# A minibinder for endonuclease NucS

The target is endonuclease NucS from Desulfurococcaceae.

Target sequence: MAPVNEPLILEKPDPAALPDLIRRAIGERNTVIVIGECSVEYEGRSTSRLGKGDRVLMIKQDGSVLVHRPTGYSPVNWQPDTSVIEAWINERGELSILAVRSKPREVLNISFSRVDSVIIARLRDDAEFTMYLDEAEMKRVLVGNPELIEPGFRVVEDEKRLGSGQADIYGVDKEGRPVIVELKRITASRDAVLQLYGYVKAYEATYGKRPRGILIAPSFSPSAIETLLRLQLEYRQVDLRELYRLAVEKGLRRSLLEYGRRPGERERGTGEKTRHE

Starting binder sequence: MVYIDADFFEAGARDPAKSRRVEVDRPVTAEEALAYFPEEAGDRDWDLFTYPMLHKLPDGTLVHGVLAIFESDDGRIIMIKLYSDDPDVFAR

Predicted starting complex, target first:
């Protein structure tokens, strides 16, 4: 029984054997990596050339093509969702790889004067990417959606100065009572409760009336819960993943999957786009 | 003998049922090669890109040839490999 993810690795292969191998690997939706010295020719709405240099070519299982120099995080040439990829031996006996895109019409030709390694693998990644909001982002979501704190809650002021610090949110409940809200993005400790209590006492000292105090966190230590009850403070547990999803849905934050795509990225054939006609 | 190996693509997908080889006993240019596939060519306006190549015959011999890429505005692509067992036909 063959391992599902075991890659085929060729060191310094004969270029003449590579076109059929690469063509089949691409047709079977494998990842193909070629390391070596290559030049790149691009033809589309403009024409460009990149001379010989050591590079990594990656052909992804969705047909994306990337050419990377040894430094820098961005590819120097790429085609997302490319239409057709072909491989052949040019008249100098070199491996050439062609990426053809039909909308817009673009052709990228990568010629390897030297092939050091070829890697062919079938990769599987079904994992869901999870990101968590920082505390400022958490506050922005809650300020913009005060019903998540409690029904009828209205935000009066964020970052309300009280004593020597600032409470995260100040508002009023449905009955008009003052409410001080403190946020934590990690498990709230007894220290967080004492911080909230300090703001409640500072408000009372300044305005002559004790407000409600609510601590919002993803979870609470047993000592935090005990202290909240003893000091007659309230708490609300939140799911940071649901807050992240809400932030993305409402446009308060781009997801990581969208973050790597800039406006116009799908139209670039090279990193060195030029105007020419 | 000149060989015209064609592959046909629509929306990025190869149609293997259409892939075929035509044999012709005279020289054929890349521009002329498309005429051997009239149903696939249709009335479309094709852009042509050509690349000199070496093609490996079944006996392992490398012969000169041409890779011809035809692209249409509607997202169709025809890839044609032209080669010959006569070394003089495509030598340049």
């Amino acid at each position: 029984m063959a391992p599902v993810n075991e890659p085929l690795i060729l060191e310094k292969p004969d270029p003449a054997a590579l076109p059929d191998l690469i063509r089949r690997a691409i047709g079977e939706r494998n990842t193909v990596i070629v390391i070596g010295e290559c030049s790149v020719e691009y033809e589309g709405r403009s024409t460009s050339r990149l001379g010989k240099g050591d590079r990594v070519l990656m052909i992804k299982q969705d047909g994306s093509v990337l050419v990377h120099r040894p430094t820098g995080y961005s590819p120097v040439n790429w085609q997302p969702d490319t239409s057709v990829i072909e491989a052949w031996i040019n008249e100098r006996g070199e491996l050439s790889i062609l990426a053809v895109r039909s909308k817009p019409r673009e052709v990228l030709n990568i010629s390897f004067s030297r092939v050091d390694s070829v890697i062919i693998a079938r990769l599987r990644d079904d994992a869901e990417f999870t990101m968590y909001l920082d505390e400022a982002e958490m506050k922005r979501v809650l300020v913009g959606n005060p019903e998540l704190i409690e029904p009828g809650f209205r935000v009066v002021e964020d970052e309300k100065r009280l004593g020597s610090g600032q409470a995260d949110i100040y508002g009023v409940d449905k009955e008009g009572r003052p409410v001080i809200v403190e946020l934590k993005r990690i498990t709230a400790s007894r220290d967080a409760v004492l911080q909230l209590y300090g703001y409640v006492k500072a408000y009372e000292a300044t305005y002559g009336k004790r407000p409600r105090g609510i601590l919002i966190a993803p979870s609470f230590s047993p000592s935090a819960i005990e202290t909240l009850l003893r000091l007659q403070l309230e708490y609300r547990q939140v799911d940071l993943r649901e807050l992240y999803r809400l932030a993305v849905e409402k446009g308060l934050r781009r997801s990581l999957l969208e973050y790597g795509r800039r406006p116009g990225e799908r139209e670039r054939g090279t990193g060195e786009k030029t105007r020419h006609e | 003998m000149v060989y015209i190996d064609a592959d046909f693509f629509e929306a990025g997908a190869r149609d293997p049922a259409k892939s075929r080889r035509v044999e012709v006993d005279r020289p054929v240019t890349a521009e002329e090669a498309l005429a051997y596939f009239p149903e696939e060519a249709g009335d479309r306006d094709w852009d042509l890109f050509t690349y000199p190549m070496l093609h490996k015959l079944p006996d392992g011999t490398l012969v000169h040839g041409v890779l011809a890429i035809f692209e249409s505005d509607d997202g169709r692509i025809i890839m044609i490999k032209l080669y010959s067992d006569d070394p003089d036909v495509f030598a340049r």

All structures and outcomes described here come from computation, not measurement.

## The paired strand and the nonpolar face

L54F replaces binder Leu54, which forms a backbone-to-backbone hydrogen bond with target Ile89 and rests against Ile89 and Glu91. How does binding shift, if at all, relative to the parent sequence, meaning the best design so far?

Prediction: It shifts downward. The variant has no reliable modelled position on the target, so its contacts cannot be read. A bulky, wholly nonpolar ring may fit poorly here. Leu54 stays.

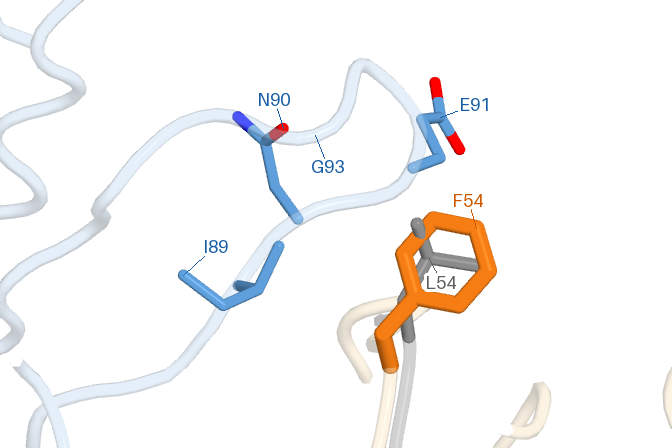
L54F beside target Ile89, Asn90 and Glu91, with the old side chain in gray, the new one in orange and target residues in blue. Dashes in these pictures mark polar contacts in a single prediction; the discussion ignores those that don't recur across predictions.

I77G removes the side chain of binder Ile77, which lies against target Val84 and Val100. True or false: this variant binds less well than the parent sequence?

Prediction: True, it binds less well. Again the binder's placement is uncertain. Glycine probably leaves the two valines uncovered, and its flexibility may loosen the binder's fifth strand. Ile77 stays.

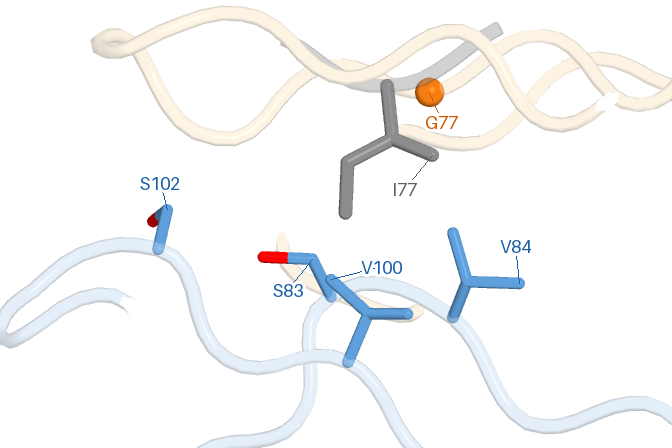
I77G with target Val84, Val100 and Ser102.

F49Y adds a hydroxyl to binder Phe49, a third-strand residue touching target Val107. Is this a gain, a loss or a wash?

Prediction: A gain. Tyr49 keeps the Val107 contact, and binder Pro52 gains a backbone hydrogen bond to target Trp88. Tyrosine may suit this spot because it preserves the ring's packing while offering a polar tip to its surroundings. F49Y joins the parent sequence.

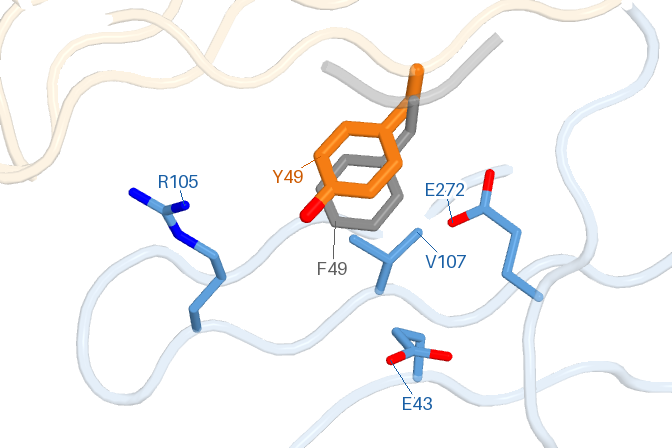
F49Y among target Glu43, Arg105 and Val107.

## Around the target's Arg29 and Arg105

D15E lengthens binder Asp15, a loop residue that forms a salt bridge with target Arg29. What happens to complex formation?

Prediction: It is disfavored. Glu15 loses the salt bridge and only grazes target Gly27, while binder Gly75 loses its backbone hydrogen bond to target Ser102. The charge is unchanged, so the extra methylene probably misplaces the carboxylate. Asp15 stays.

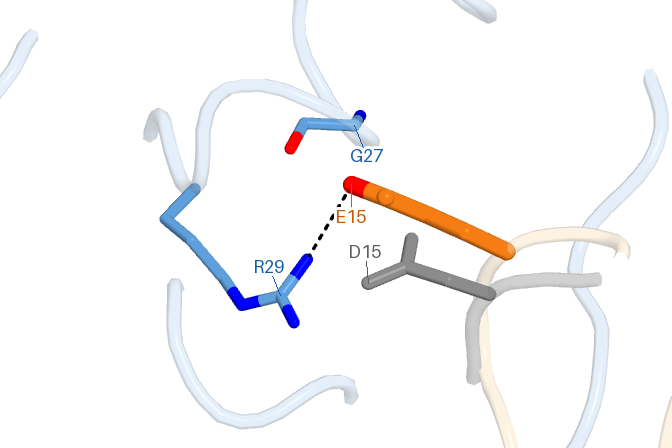
D15E near target Gly27 and Arg29.

E71I replaces binder Glu71, which sits in the fourth strand against target Ser102 and Arg105 and forms a salt bridge with the latter. Would this be a step backward?

Prediction: No, a step forward. Ile71 gives up the salt bridge but touches both residues and adds target Val100. Binder Tyr51 reaches target Asn109 and binder Ile77 reaches Ser102, while binder Arg14 leaves target Arg29 and Gln61. Nonpolar packing, perhaps along the arginine's carbon chain, seems worth more here than the charge pair. E71I is carried forward.

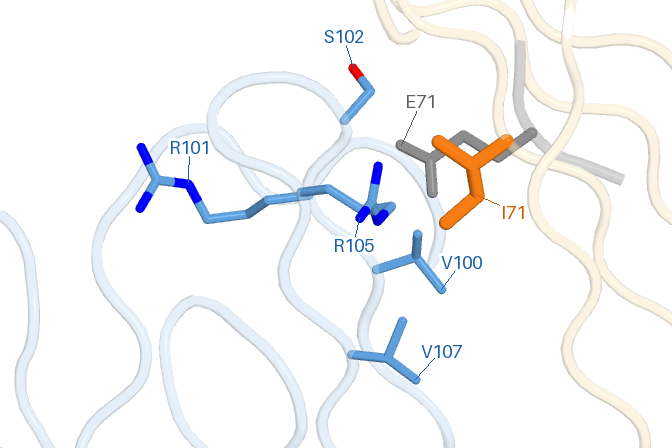
E71I with target Val100, Ser102 and Arg105.

M53W and I71L come together. Binder Met53 touches target Trp88, and binder Ile71 touches target Val100, Ser102 and Arg105. Which way does binding move, if it moves?

Prediction: It moves downward. Trp53 still meets Trp88, Leu71 loses Ser102, and binder Arg14 returns to target Arg29 and Gln61. The tryptophan may be too bulky, or leucine's branching may fit less well, but the two effects cannot be separated. Neither mutation is kept.

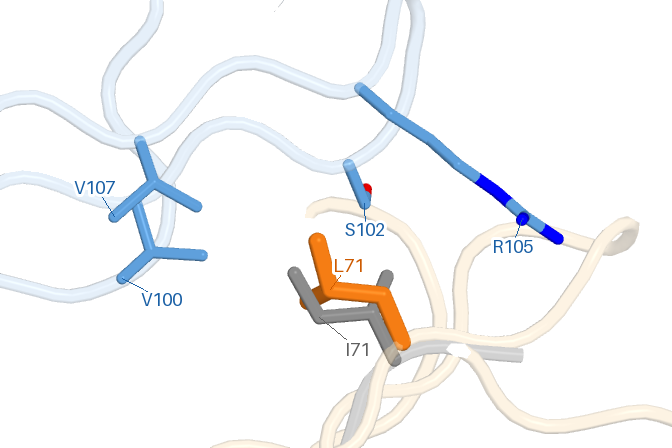
I71L with target Val100, Ser102 and Arg105.

## Along the target's Trp88 and Ile89, and at the periphery

L54R puts a charge at binder Leu54, which in the current parent sequence touches target Ile89 and pairs with its backbone. True or false: the binder no longer holds the target as well?

Prediction: False; it binds about as well. Arg54 keeps both interactions. The backbone bond needs no particular side chain, and arginine's long carbon stem can probably stand in for leucine. The parent sequence is unchanged.

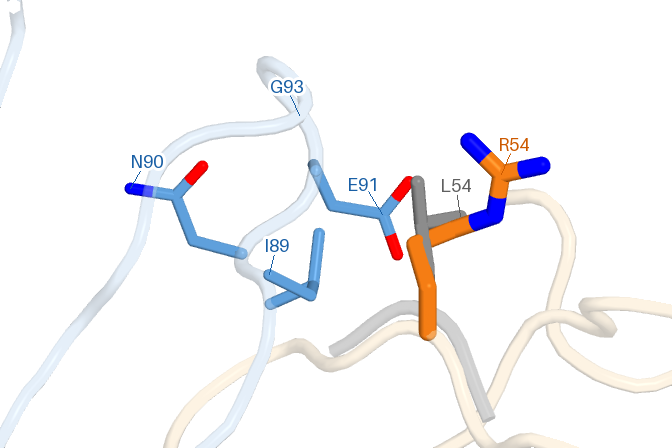
L54R beside target Ile89, Asn90 and Glu91.

L54H places a small polar ring at the same binder position, where leucine lies against target Ile89. Gain, loss or wash?

Prediction: A wash. His54 keeps the backbone pairing and packing with Ile89, touches target Glu91 and hydrogen-bonds to the backbone of target Asn90. These additions may only repay the cost of taking a polar group out of water. Leu54 stays.

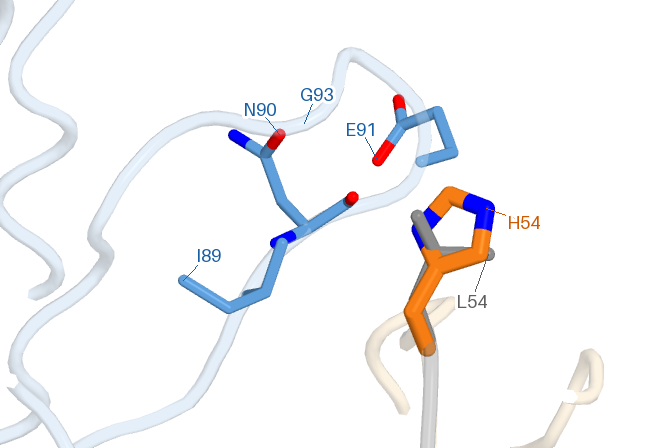
L54H beside target Ile89, Asn90 and Glu91.

Y51N and I71E change binder Tyr51, which touches target Trp88, Leu98 and Asn109, and binder Ile71, which touches target Val100, Ser102 and Arg105. How does complex formation respond?

Prediction: It is strongly disfavored, and no dependable arrangement of the complex emerges. The earlier F49Y variant also has Glu71 and differs from this one only at position 51, yet it has a defined interface. That points to the missing tyrosine ring as an important cause, on top of the cost of restoring glutamate. Both mutations are dropped.

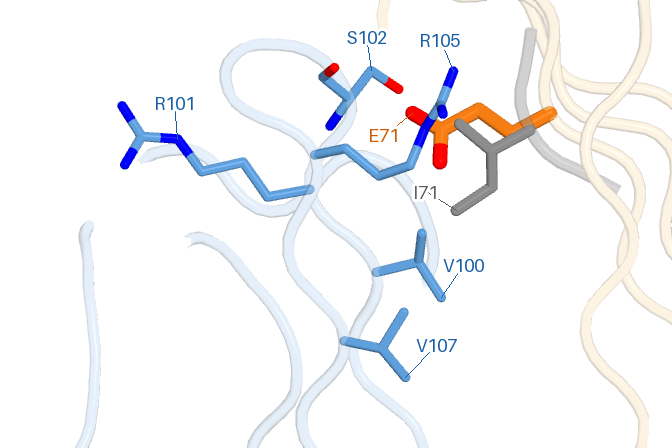
I71E with target Val100, Ser102 and Arg105.

A41V enlarges binder Ala41, a loop residue with no lasting contact with the target. Would this set the binder back?

Prediction: No, it is more like standing still. Val41 makes no consistent contact either, so its added nonpolar surface presumably has nothing on the target to cover. Ala41 stays.

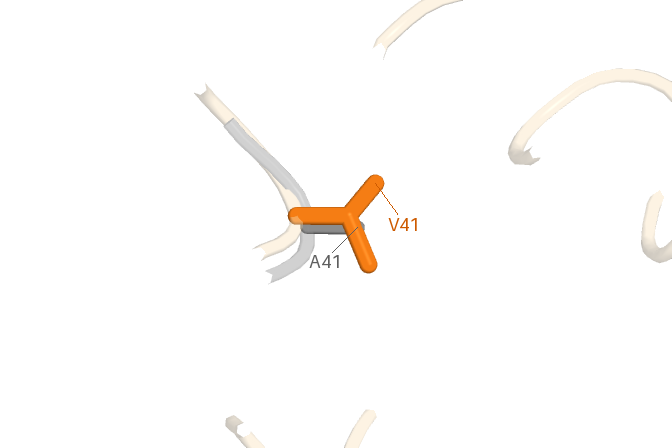
A41V, with no target residue near enough to be drawn.

Y51V swaps binder Tyr51, lying against target Trp88, Leu98 and Asn109, for a short branched residue. How does binding shift, if at all?

Prediction: It shifts downward. Val51 reaches only Trp88, although binder Met79 gains a contact with target Val84. Valine generally suits strands, but this position seems to need the reach of a large ring, which asparagine also lacks. Tyr51 stays.

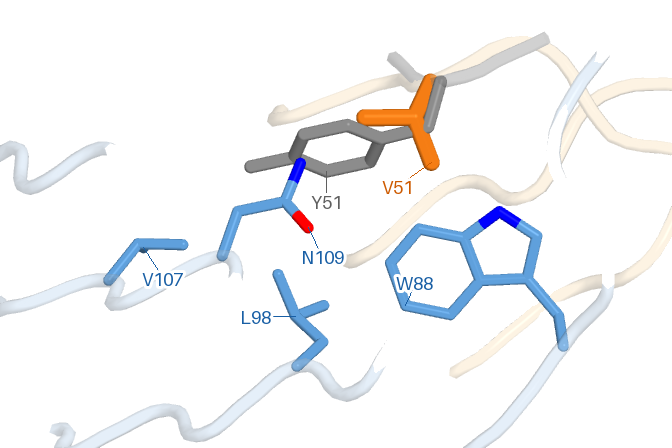
Y51V facing target Trp88, Leu98 and Asn109.

L54A trims binder Leu54, the partner of target Ile89, to a methyl side chain. True or false: binding falls below that of the parent sequence?

Prediction: True, it is weaker. Ala54 retains both the backbone bond and the contact with Ile89, so the contacts alone do not explain the result. Leucine, arginine and histidine may cover more surface than alanine while fitting more easily than phenylalanine. Leu54 stays.

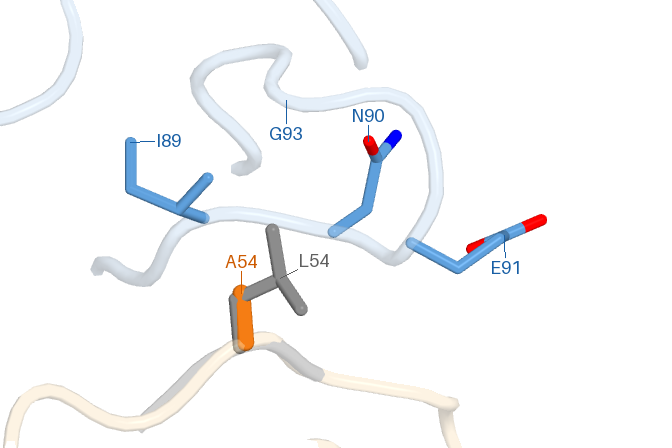
L54A beside target Ile89, Asn90 and Glu91.

K56L removes the charge of binder Lys56, a third-strand residue that only brushes target Ala16 and Asp20. Is it a gain, a loss or a wash?

Prediction: A loss. Leu56 keeps just a glancing contact with target Ala16. Such faint contacts explain little, though lysine may offer a longer-range attraction to Asp20 and suit a watery setting better. Lys56 stays.

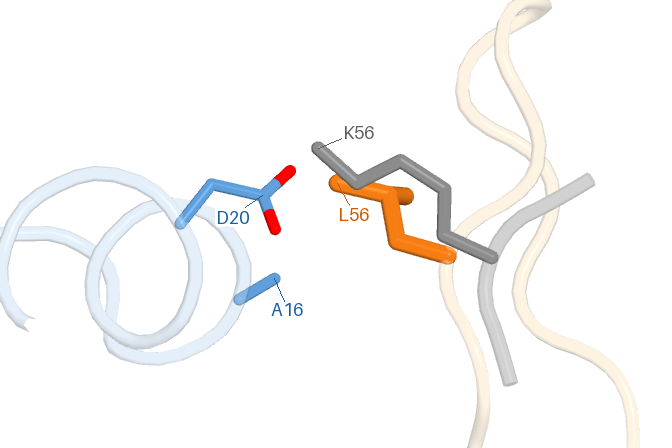
K56L near target Ala16 and Asp20.

## Across the target's sheet and its flanking loops

F9Y and L67V alter binder Phe9, which touches target Val84 from the first strand, and binder Leu67, which touches target Trp88 from the fourth. What is the effect on complex formation?

Prediction: It is favored. Both new residues keep the same partners, and binder Arg14 regains its contact with target Arg29 and its hydrogen bond to the backbone of target Gln61. Those Arg14 contacts also appear in the less favored M53W and I71L variant, so they are a doubtful explanation. Neither mutation can be credited alone, and both are carried forward.

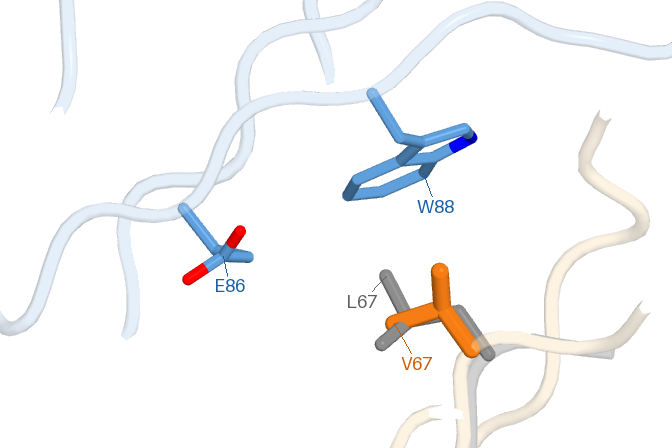
L67V next to target Glu86 and Trp88.

D47P replaces binder Asp47, a third-strand residue that leans on target Arg105 and forms a salt bridge with it. Would this be a step backward?

Prediction: No, the binder stays about level. Pro47 still touches Arg105, but the salt bridge goes, as does the backbone hydrogen bond from binder Ser72 to that arginine. As at position 71, pairing a charge with Arg105 appears dispensable. The parent sequence keeps Asp47.

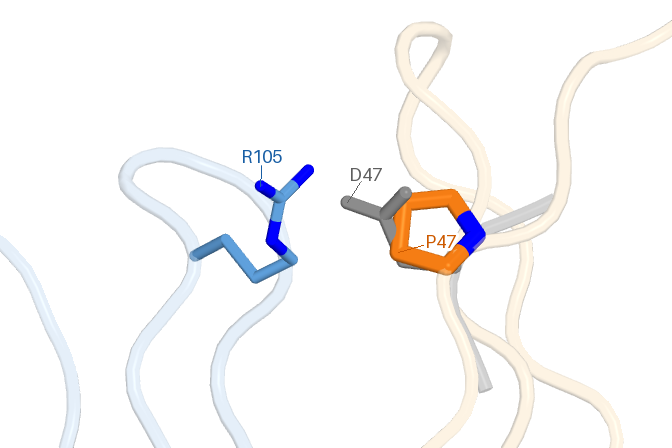
D47P beside target Arg105.

R14S and I77F come as a pair. Binder Arg14, in a loop, touches target Asp62 and the like-charged Arg29 and hydrogen-bonds to the backbone of Gln61. Binder Ile77 touches target Val84, Val100 and Ser102. Does binding shift, and which way?

Prediction: It shifts downward. Ser14 trades the arginine's contacts for a hydrogen bond to Arg29, while Phe77 adds target Ser83. Binder Ile71 and Gly75 lose their hold on Ser102, and binder Asp47 no longer nestles against target Arg105. The ring may crowd its neighbors, or serine may anchor the loop less well; either could be responsible. Neither is kept.

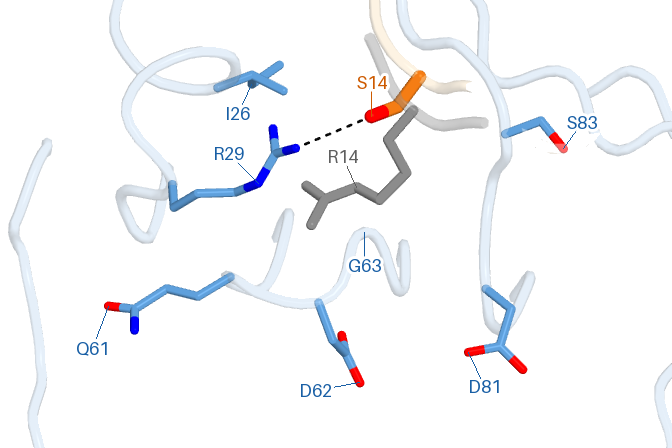
R14S among target Arg29, Gln61, Asp62 and Ser83.

I69M gives a longer, unbranched side chain to binder Ile69, a fourth-strand residue touching target Leu98. True or false: this variant binds less well than the parent sequence?

Prediction: False; it binds better. Met69 spans target Leu98, Val100 and Val107, and binder Lys81 gains a hydrogen bond to the backbone of target Ala87. Binder Tyr51 lets go of target Asn109, and binder Ile71 of Val100 and Ser102. Flexible methionine probably covers the nonpolar patch well enough to outweigh those losses. I69M is kept.

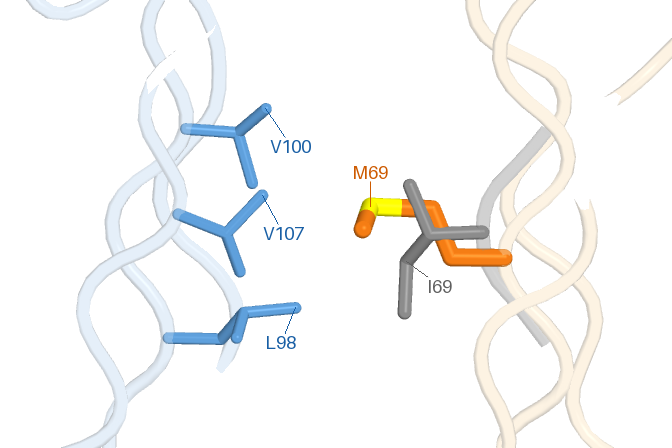
I69M facing target Leu98, Val100 and Val107.

## The whole interface

The best design carries F9Y, F49Y, L67V, I69M and E71I. It is predicted to bind far better than the starting sequence, and its interface is modelled with confidence.

Final binder sequence: MVYIDADFYEAGARDPAKSRRVEVDRPVTAEEALAYFPEEAGDRDWDLYTYPMLHKLPDGTLVHGVVAMFISDDGRIIMIKLYSDDPDVFAR

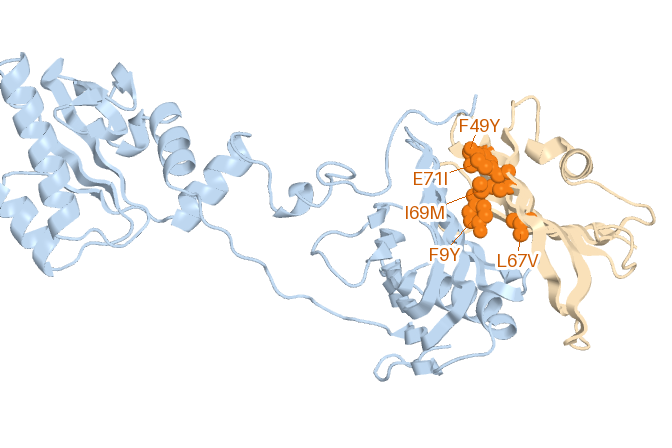
The final complex, with the target in pale blue, the binder in pale orange and the side chains that differ from the start as orange spheres.

The predictions favor a binder sheet that covers the target's nonpolar Val84, Trp88, Leu98, Val100 and Val107. On the binder, that means a large ring at Tyr51, a long flexible chain at Met69, and branched isoleucines at 71 and 77. Tyrosine is preferred to phenylalanine at 49, where it touches Val107 and, in the final complex, hydrogen-bonds to target Glu43. Binder Tyr9 and Val67 are supported only as a pair.

Around this patch, binder position 54 pairs its backbone with target Ile89 and accepts leucine, arginine or histidine. The predictions favor a short acid at binder position 15, facing target Arg29, and lysine over leucine at 56. Binder Lys81 forms a salt bridge with target Glu86, though no variant tests it. Target Arg105 seems adequately served by packing alone.

The changes to avoid, according to the predictions, are shrinking binder positions 51 or 77, placing alanine or phenylalanine at 54, and lengthening Asp15. The combinations M53W with I71L and R14S with I77F are also disfavored. Throughout, a side chain's shape and reach appear to matter more than how many neighbors it touches.